Scientist: The target is a two-component transcriptional regulator of the winged helix family, from Chroococcales: MTTRQLFVKNNPIPLTMKEFELLKYLMSHPQKVLSREKILENVWGEGFQGESNVIEVYIRYLRIKIENEDHKRLIHTVRGVGYVLREG

The starting binder is a nanobody: QVQLQESGGGLVQAGGSLRLSCAASGTIYNVLFMGWYRQAPGKERELVAGIFSNGRIIYADSVKSRFTISRDNAKNTVYLQMNSLKPEDTAVYYCAAFITGRSSRRYWGQGTQVTVSS

Computed backbone of the complex, before any changes:
């Protein structure tokens, strides 16, 4: 078996705690559309009293950090339903 | 393009151990995550264990303390040591890598069957 150097660059992508928890939740449910309510409960906790748009803000932060500039989405918005992490 | 090759699956009695390997090949710029998912028949694919680029390790609650994930950067390989196996661990185990940078995407291996008999 021939193995090339596959981890040519291993600079960590800096994620805040909340960004990490959001990404972890999305990655834990591959190809499943997760509702805004489910995301809020599982990432921010039941009874969260903050701004209703917090999810959209953090989705944007993640997109900036993990999606390429060619507009190929990994985190997809499903209007009226929620978000899904998928590729292929 | 990245390819992931799993190995190490098989049939084992409850209480036994298996070690899965996942070797990555191809052109890789920046690895955010490498890890393992599993899917039993009729069930959704679930995250089992993973290593993030910053060194953080995560485990599903159901496998915590029984499974250990590790990484050998020199071989571009991640391993899953599975101890104290139970029949409910029976599934196809998939290696996954989340590569970012020039073309961000998640890659999957073809899967390796793990069957735990009671």
């Amino acid at each position: 078996m021939t193995t090339r150097q596959l981890f040519v660059k291993n600079n960590p992508i800096p994620l805040t705690m909340k960004e990490f928890e959001l990404l972890k939740y999305l990655m834990s449910h591959p190809q499943k559309v997760l509702s805004r309510e489910k995301i809020l409960e599982n990432v921010w906790g039941e009874g969260f009293q903050g701004e209703s748009n917090v999810i959209e803000v953090y989705i944007r932060y993640l997109r900036i950090k993990i999606e390429n500039e060619d507009h190929k989405r990994l985190i997809h918005t499903v209007r009226g339903v929620g978000y899904v992490l998928r590729e292929g | 393009q990245v390819q992931l090759q799993e190995s190490g699956g098989g049939l084992v009695q409850a209480g036994g151990s298996l070690r899965l390997s996942c070797a990555a090949s191809g052109t890789i710029y920046n690895v955010l995550f490498m890890g393992w998912y599993r899917q039993a028949p009729g069930k959704e694919r679930e995250l089992v264990a993973g290593i993030f680029s910053n060194g953080r390790i995560i485990y599903a609650d159901s496998v915590k303390s029984r499974f250990t994930i590790s990484r050998d950067n020199a071989k571009n390989t991640v391993y899953l040591q599975m101890n104290s196996l139970k029949p409910e661990d029976t599934a196809v185990y998939y290696c996954a890598a989340f590569i970012t940078g020039r073309s961000s995407r998640r890659y999957w291996g073809q899967g390796t069957q793990v069957t735990v008999s009671s």

Where is the site?

Colleague: It spans the target's helical residues Phe20, Met27 and Ile66, strand residue Leu85, and loop residues including Phe7, Ile13, Leu74 and Glu87. Numbering is sequential along each chain, without an antibody scheme. All structures and binding effects here are computed, not measured. The starting nanobody has no reliable pose.

Scientist: What does R56T do in CDR2?

Colleague: It is predicted to impair binding. A long, positive side chain becomes short and neutral, but neither version docks reliably, so contacts cannot explain the loss.

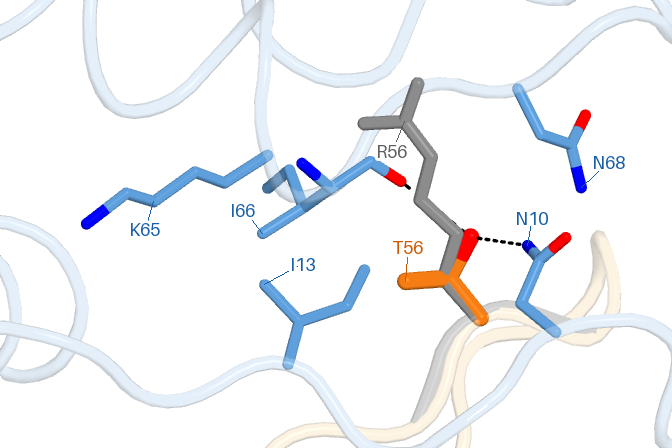
R56T, with the old binder laid onto the new pose, shows the old side chain in gray, the new in orange, and target Asn10, Ile13 and Ile66 in blue. In every panel, a dashed line is a polar contact in that particular model; the description keeps to bonds found in a majority of the models.

Scientist: And F98Y, in CDR3?

Colleague: Computed binding is essentially unchanged. The ring gains a hydroxyl, and the pose remains uncertain.

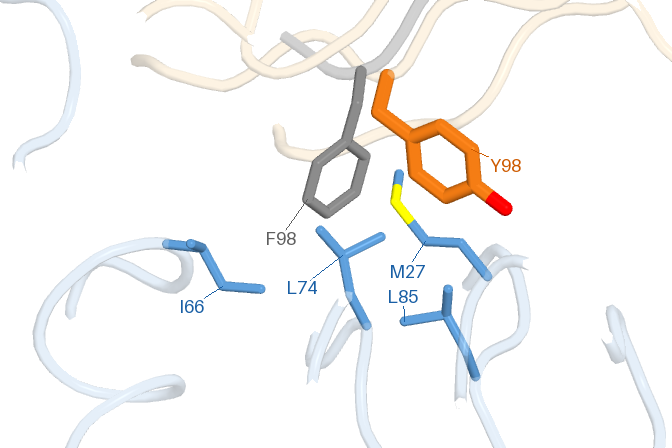
F98Y is shown with target Met27, Ile66, Leu74 and Leu85.

Scientist: What about T100Q in the same loop?

Colleague: That mutant is inferior by the score. Glutamine is longer and more polar than threonine, but without a dependable pose the cause is unclear. We keep the starting sequence.

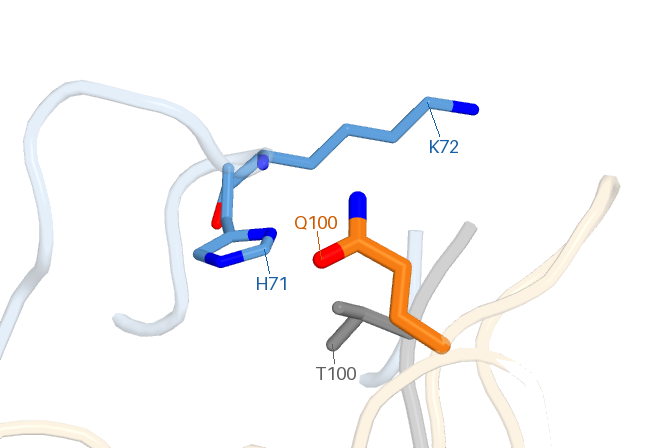
T100Q is shown with target His71 and Lys72, the old binder laid onto the new pose.

Scientist: How does I28L+T100V fare?

Colleague: Computed binding goes up, and this becomes the parent sequence. A credible pose appears, with binder Val100 against target Ile13 and Ile66, while Leu28 in CDR1 grazes target Leu6. Valine replaces threonine's hydroxyl with a methyl, which plausibly suits those nonpolar neighbors, though neither substitution is tested alone.

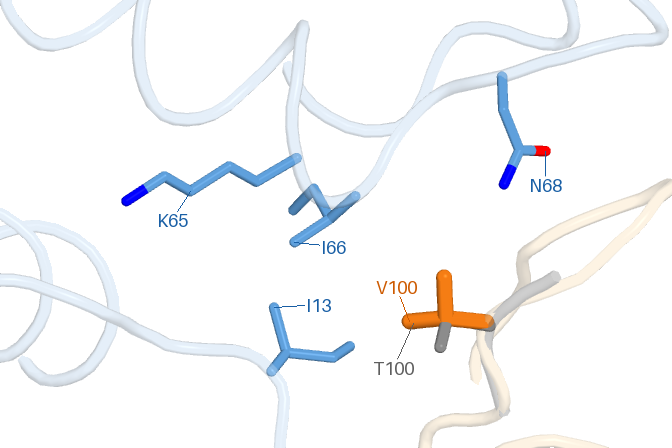
T100V is shown with target Ile13, Lys65, Ile66 and Asn68.

Scientist: Next, I58A+F98Y?

Colleague: The pair is predicted to impair binding. Binder Ala58 in CDR2 still meets target Lys24, with less surface to offer. Tyr98 keeps phenylalanine's contacts with target Met27 and Leu74 but loses Ile66. Binder Leu32 gains some packing, while Arg105 and Arg106 let go of target Glu87. Either substitution could be responsible.

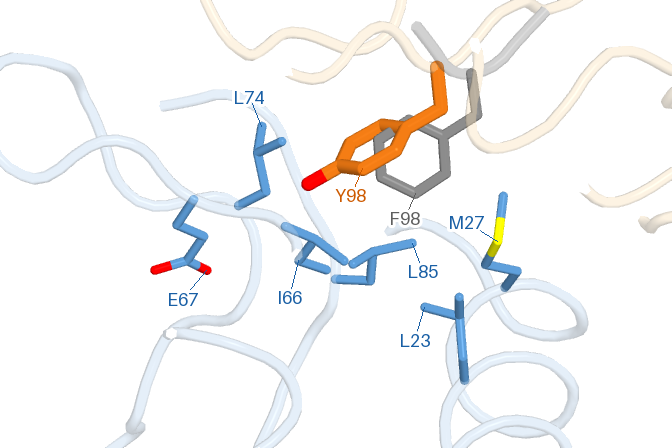
F98Y is shown with target Met27, Ile66, Leu74 and Leu85.

Scientist: What happens with L32M+R102Y?

Colleague: The score stays about level, so the parent sequence stands. In CDR1, Met32 rests against target Ile13 and Ile66, where leucine only brushed Leu23 and Ile66. In CDR3, Tyr102 makes a backbone hydrogen bond to target Asn68, which arginine merely skimmed. Closer contacts bring no net predicted gain here.

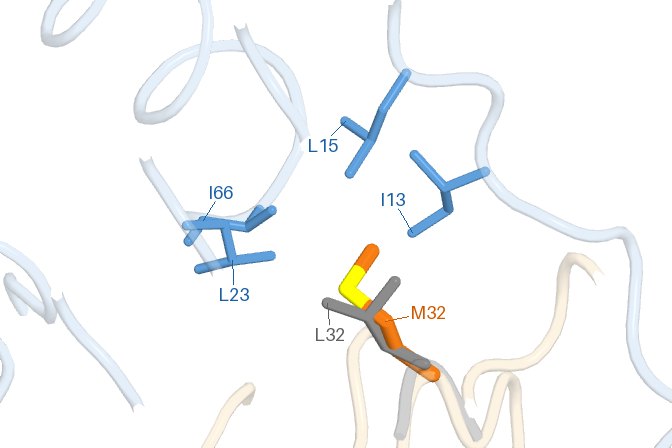
L32M is shown with target Ile13, Leu15, Leu23 and Ile66.

Scientist: And L28Y+Y29W+F33W+R102H?

Colleague: Computed binding drops sharply, and the pose becomes unreliable. Three CDR1 side chains grow, including binder Phe33, which lay against target Met27. The other replaced residues had little or no contact. Crowding is possible, but I cannot single out a cause.

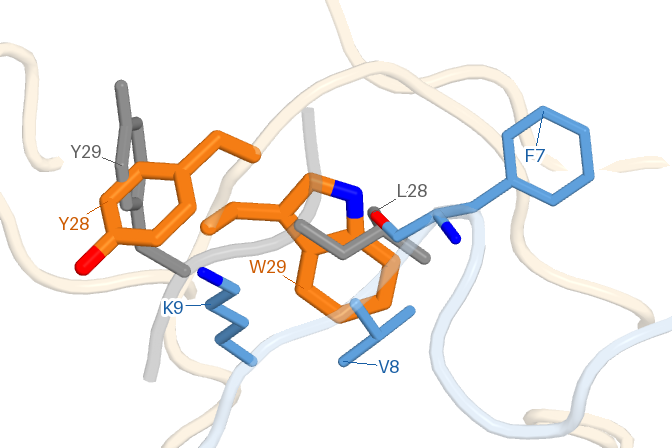
L28Y and Y29W are shown with target Phe7, Val8 and Lys9.

Scientist: What comes of V31I+G101R+S104P+R106I?

Colleague: This mutant is superior by the score and becomes the parent sequence, with a shifted pose. In CDR1, Ile31 reaches target Phe7 and makes a backbone hydrogen bond to Asn10, where valine had no stable contact. In CDR3, glycine hardly met target Asn68, whereas Arg101 leans on Ile13 and pairs backbone to backbone with Ile66 and Asn68.

Binder Pro104 gives up serine's hydrogen bond to target Ile66 and lies against Lys72 and Leu74. Binder Ile106 trades arginine's hydrogen bonds and Glu87 salt bridge for packing against target Leu74, Leu85 and Arg86. Nonpolar contact and a stiffer loop may outweigh the lost polar bonds, but the four share the credit.

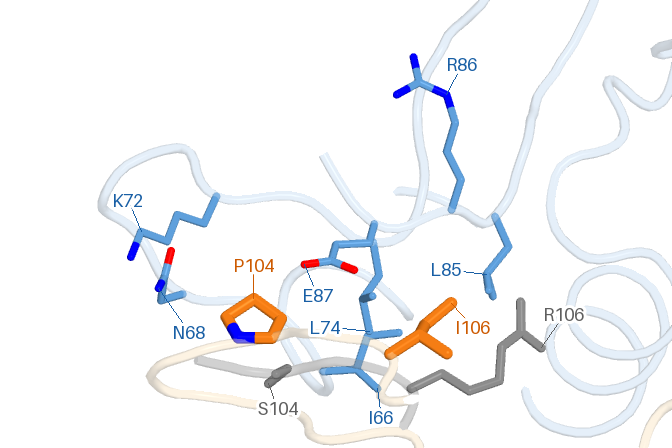
R106I and S104P are shown with target Lys72, Leu74, Leu85 and Glu87.

Scientist: How about V100M+P104E?

Colleague: It is predicted to impair binding severely, and no trustworthy pose remains. Methionine may be too long for valine's place between target Ile13 and Ile66. Glutamate removes proline's rigidity and brings charge near target Leu74. Either could unsettle CDR3.

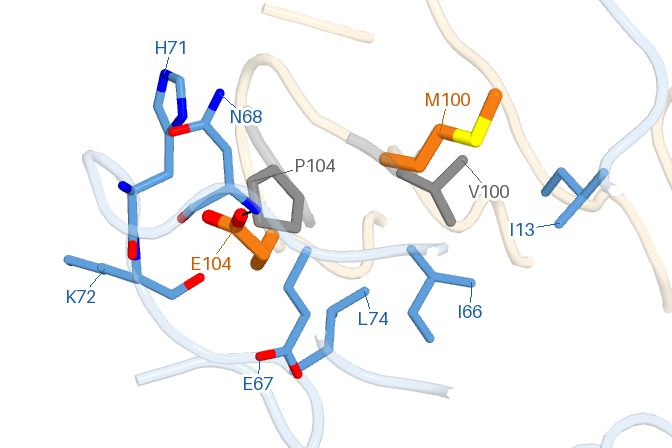
P104E and V100M are shown with target Ile13, Ile66, Lys72 and Leu74.

Scientist: What does R105Y do in CDR3?

Colleague: Computed binding rises, so Tyr105 joins the parent sequence. Arginine formed a salt bridge with target Glu87, and tyrosine keeps only the packing there. Binder Met34 and Asn76 also lose touch with target Leu6. The contacts don't explain the gain, though an exposed salt bridge is often worth little.

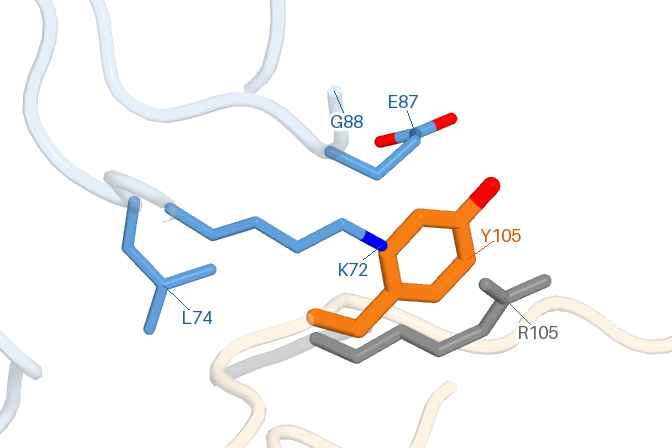
R105Y is shown with target Lys72, Leu74 and Glu87.

Scientist: And L28I+Y29S+R101G+I106F?

Colleague: By the score, it is inferior. Binder Ile28 sits closer to target Gln5 and Leu6, while Ser29 loses tyrosine's faint contact with Asn10. Binder Gly101 keeps the backbone pairing with target Ile66 but loses Ile13 and Asn68. Binder Phe106 meets target Met27 and Leu85 instead of Leu74 and Arg86. A looser CDR3 is one possible explanation.

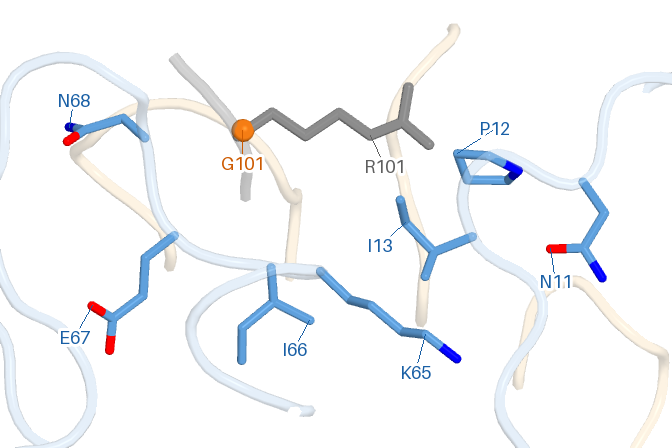
R101G is shown with target Ile13, Ile66 and Asn68.

Scientist: What about F33M+F98I+V100L+I106Q?

Colleague: Computed binding goes far down, and the docking turns uncertain. The binder loses two rings that lay against target Met27, lengthens the side chain facing Ile13 and Ile66, and puts a polar amide beside Leu74. Together these probably spoil the hydrophobic fit.

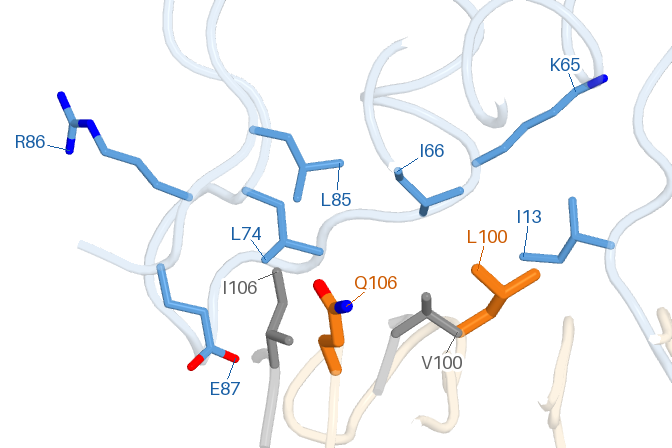
I106Q and V100L are shown with target Ile13, Ile66, Leu74 and Leu85.

Scientist: How does N54D+F98Y turn out?

Colleague: It is predicted to improve binding, and both are carried forward. In CDR2, Asp54 just reaches target Pro12 and Ile13, where asparagine had no lasting contact. Tyr98 retains phenylalanine's contacts with target Met27 and Leu85. Elsewhere, binder Ile58 gains target Phe20, and binder Ile31 and Asn76 gain Leu6. F98Y has now appeared in neutral, worse and better mutants, so its own contribution is unclear.

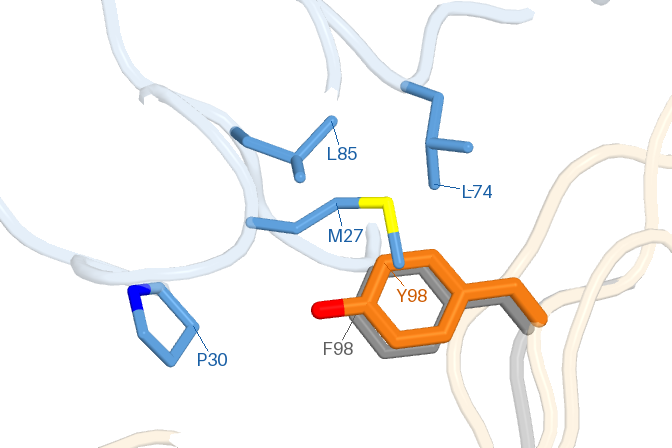
F98Y is shown with target Met27, Pro30, Leu74 and Leu85.

Scientist: And Y29T in CDR1?

Colleague: Computed binding goes up, making this the parent sequence. Tyrosine only brushed target Asn10, and threonine has no persistent contact. In CDR3, binder Ser103 and Tyr105 gain contacts with target Lys72, and Tyr105 also reaches Glu67, while Arg101, Pro104 and Ile106 each shed some packing. The benefit seems indirect.

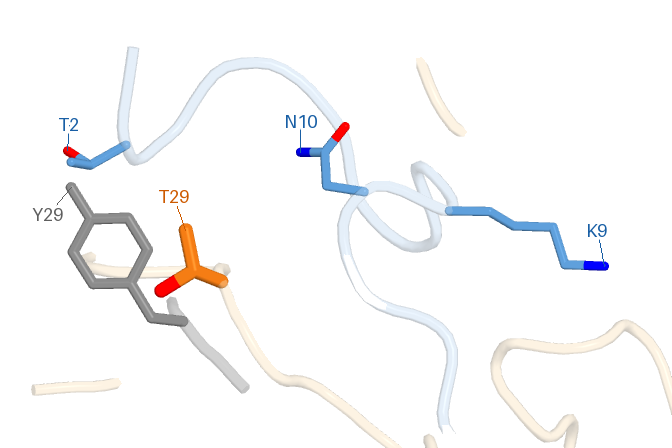
Y29T is shown with target Thr2, Lys9 and Asn10.

Scientist: What of L28Y+I51L+S53R+I106Q?

Colleague: It is far inferior by the score. Three positions with little or no contact gain some: binder Tyr28 hydrogen bonds to the backbone of target Arg4, and in CDR2, Leu51 meets target Phe7 while Arg53 engages Asn11 and Ile13. But binder Gln106 only skims the area, losing isoleucine's packing against target Leu74 and its backbone bond to Glu87. Binder Met34 also leaves target Phe7. These losses may outweigh the gains, though no substitution is isolated.

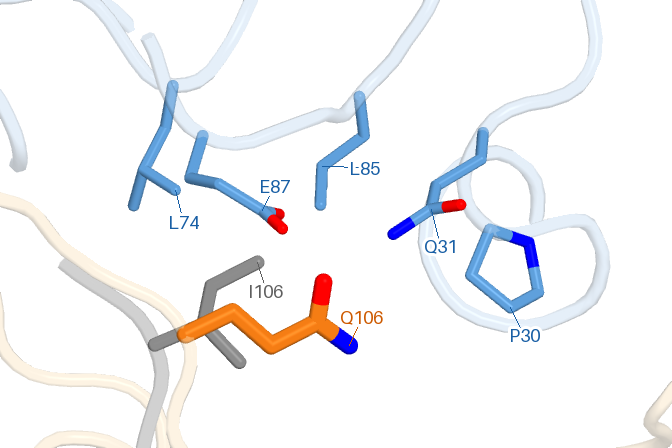
I106Q is shown with target Pro30, Leu74, Leu85 and Glu87.

Scientist: What does R56Y do?

Colleague: It is predicted to impair binding, so arginine stays. Binder Tyr56 still lies against target Phe20 and adds Arg4, but loses the hydrogen bond to Leu15's backbone. The pose shifts, pulling binder Met34 and Arg71 off target Phe7. Since threonine also fared worse, arginine's long reach and hydrogen-bonding tip may matter here.

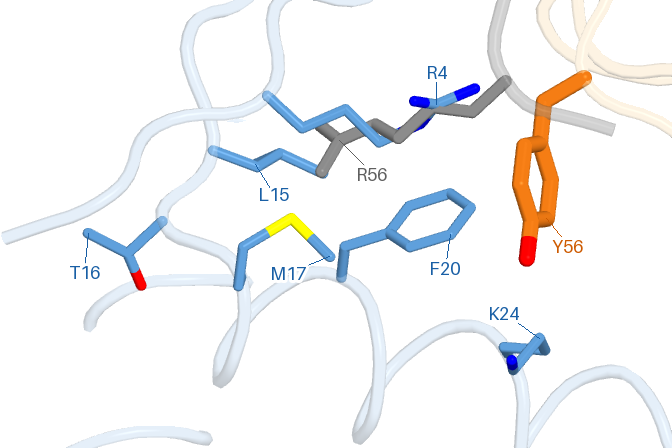
R56Y is shown with target Arg4, Leu15 and Phe20.

Scientist: Which design is best overall?

Colleague: It carries I28L+Y29T+V31I+N54D+F98Y+T100V+G101R+S104P+R105Y+R106I, has a confidently modelled interface, and is predicted to bind far better than the start: QVQLQESGGGLVQAGGSLRLSCAASGTLTNILFMGWYRQAPGKERELVAGIFSDGRIIYADSVKSRFTISRDNAKNTVYLQMNSLKPEDTAVYYCAAYIVRRSPYIYWGQGTQVTVSS

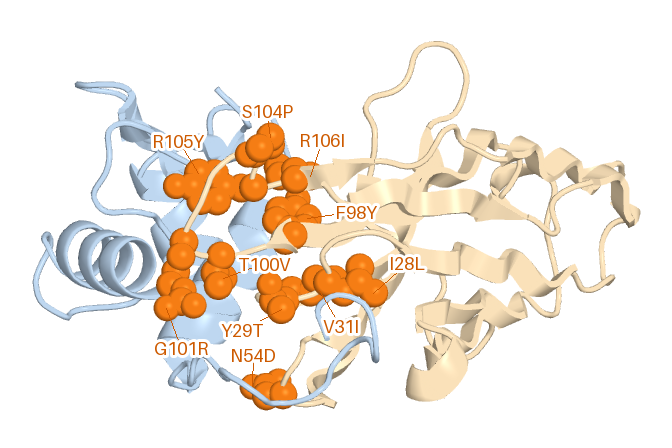
The final complex shows the target in pale blue and the binder in pale orange, with side chains that differ from the start as orange spheres.

Scientist: What does this target want from a binder?

Colleague: The predictions favor a broad hydrophobic interface edged with backbone hydrogen bonds. In CDR3, that means compact Val100 against target Ile13 and Ile66, Arg101 bonding through its backbone to Ile66 and Asn68, and rigid Pro104. An aromatic Tyr105 spreads across target Glu67, Lys72, Leu74 and Glu87, and nonpolar Ile106 meets Leu74.

Binder rings at 33, 52 and 98 cover target Met27, while binder Arg56 and Ile58 sit against Phe20. Binder Met34 and framework residues Arg71, Asn76 and Val78 hold target Leu6 and Phe7. Binder Tyr37 bonds to the backbone of target Met27, and binder Glu44 forms a salt bridge with target Lys32.

The predictions argue against replacing binder Arg56 and favor threonine over tyrosine at 29. Mostly from combined mutants, they also disfavor longer side chains at 100, polar ones at 106, glutamate at 104 and extra bulk in CDR1. Salt bridges to target Glu87 appear dispensable, and extra contacts alone do not ensure better predicted binding.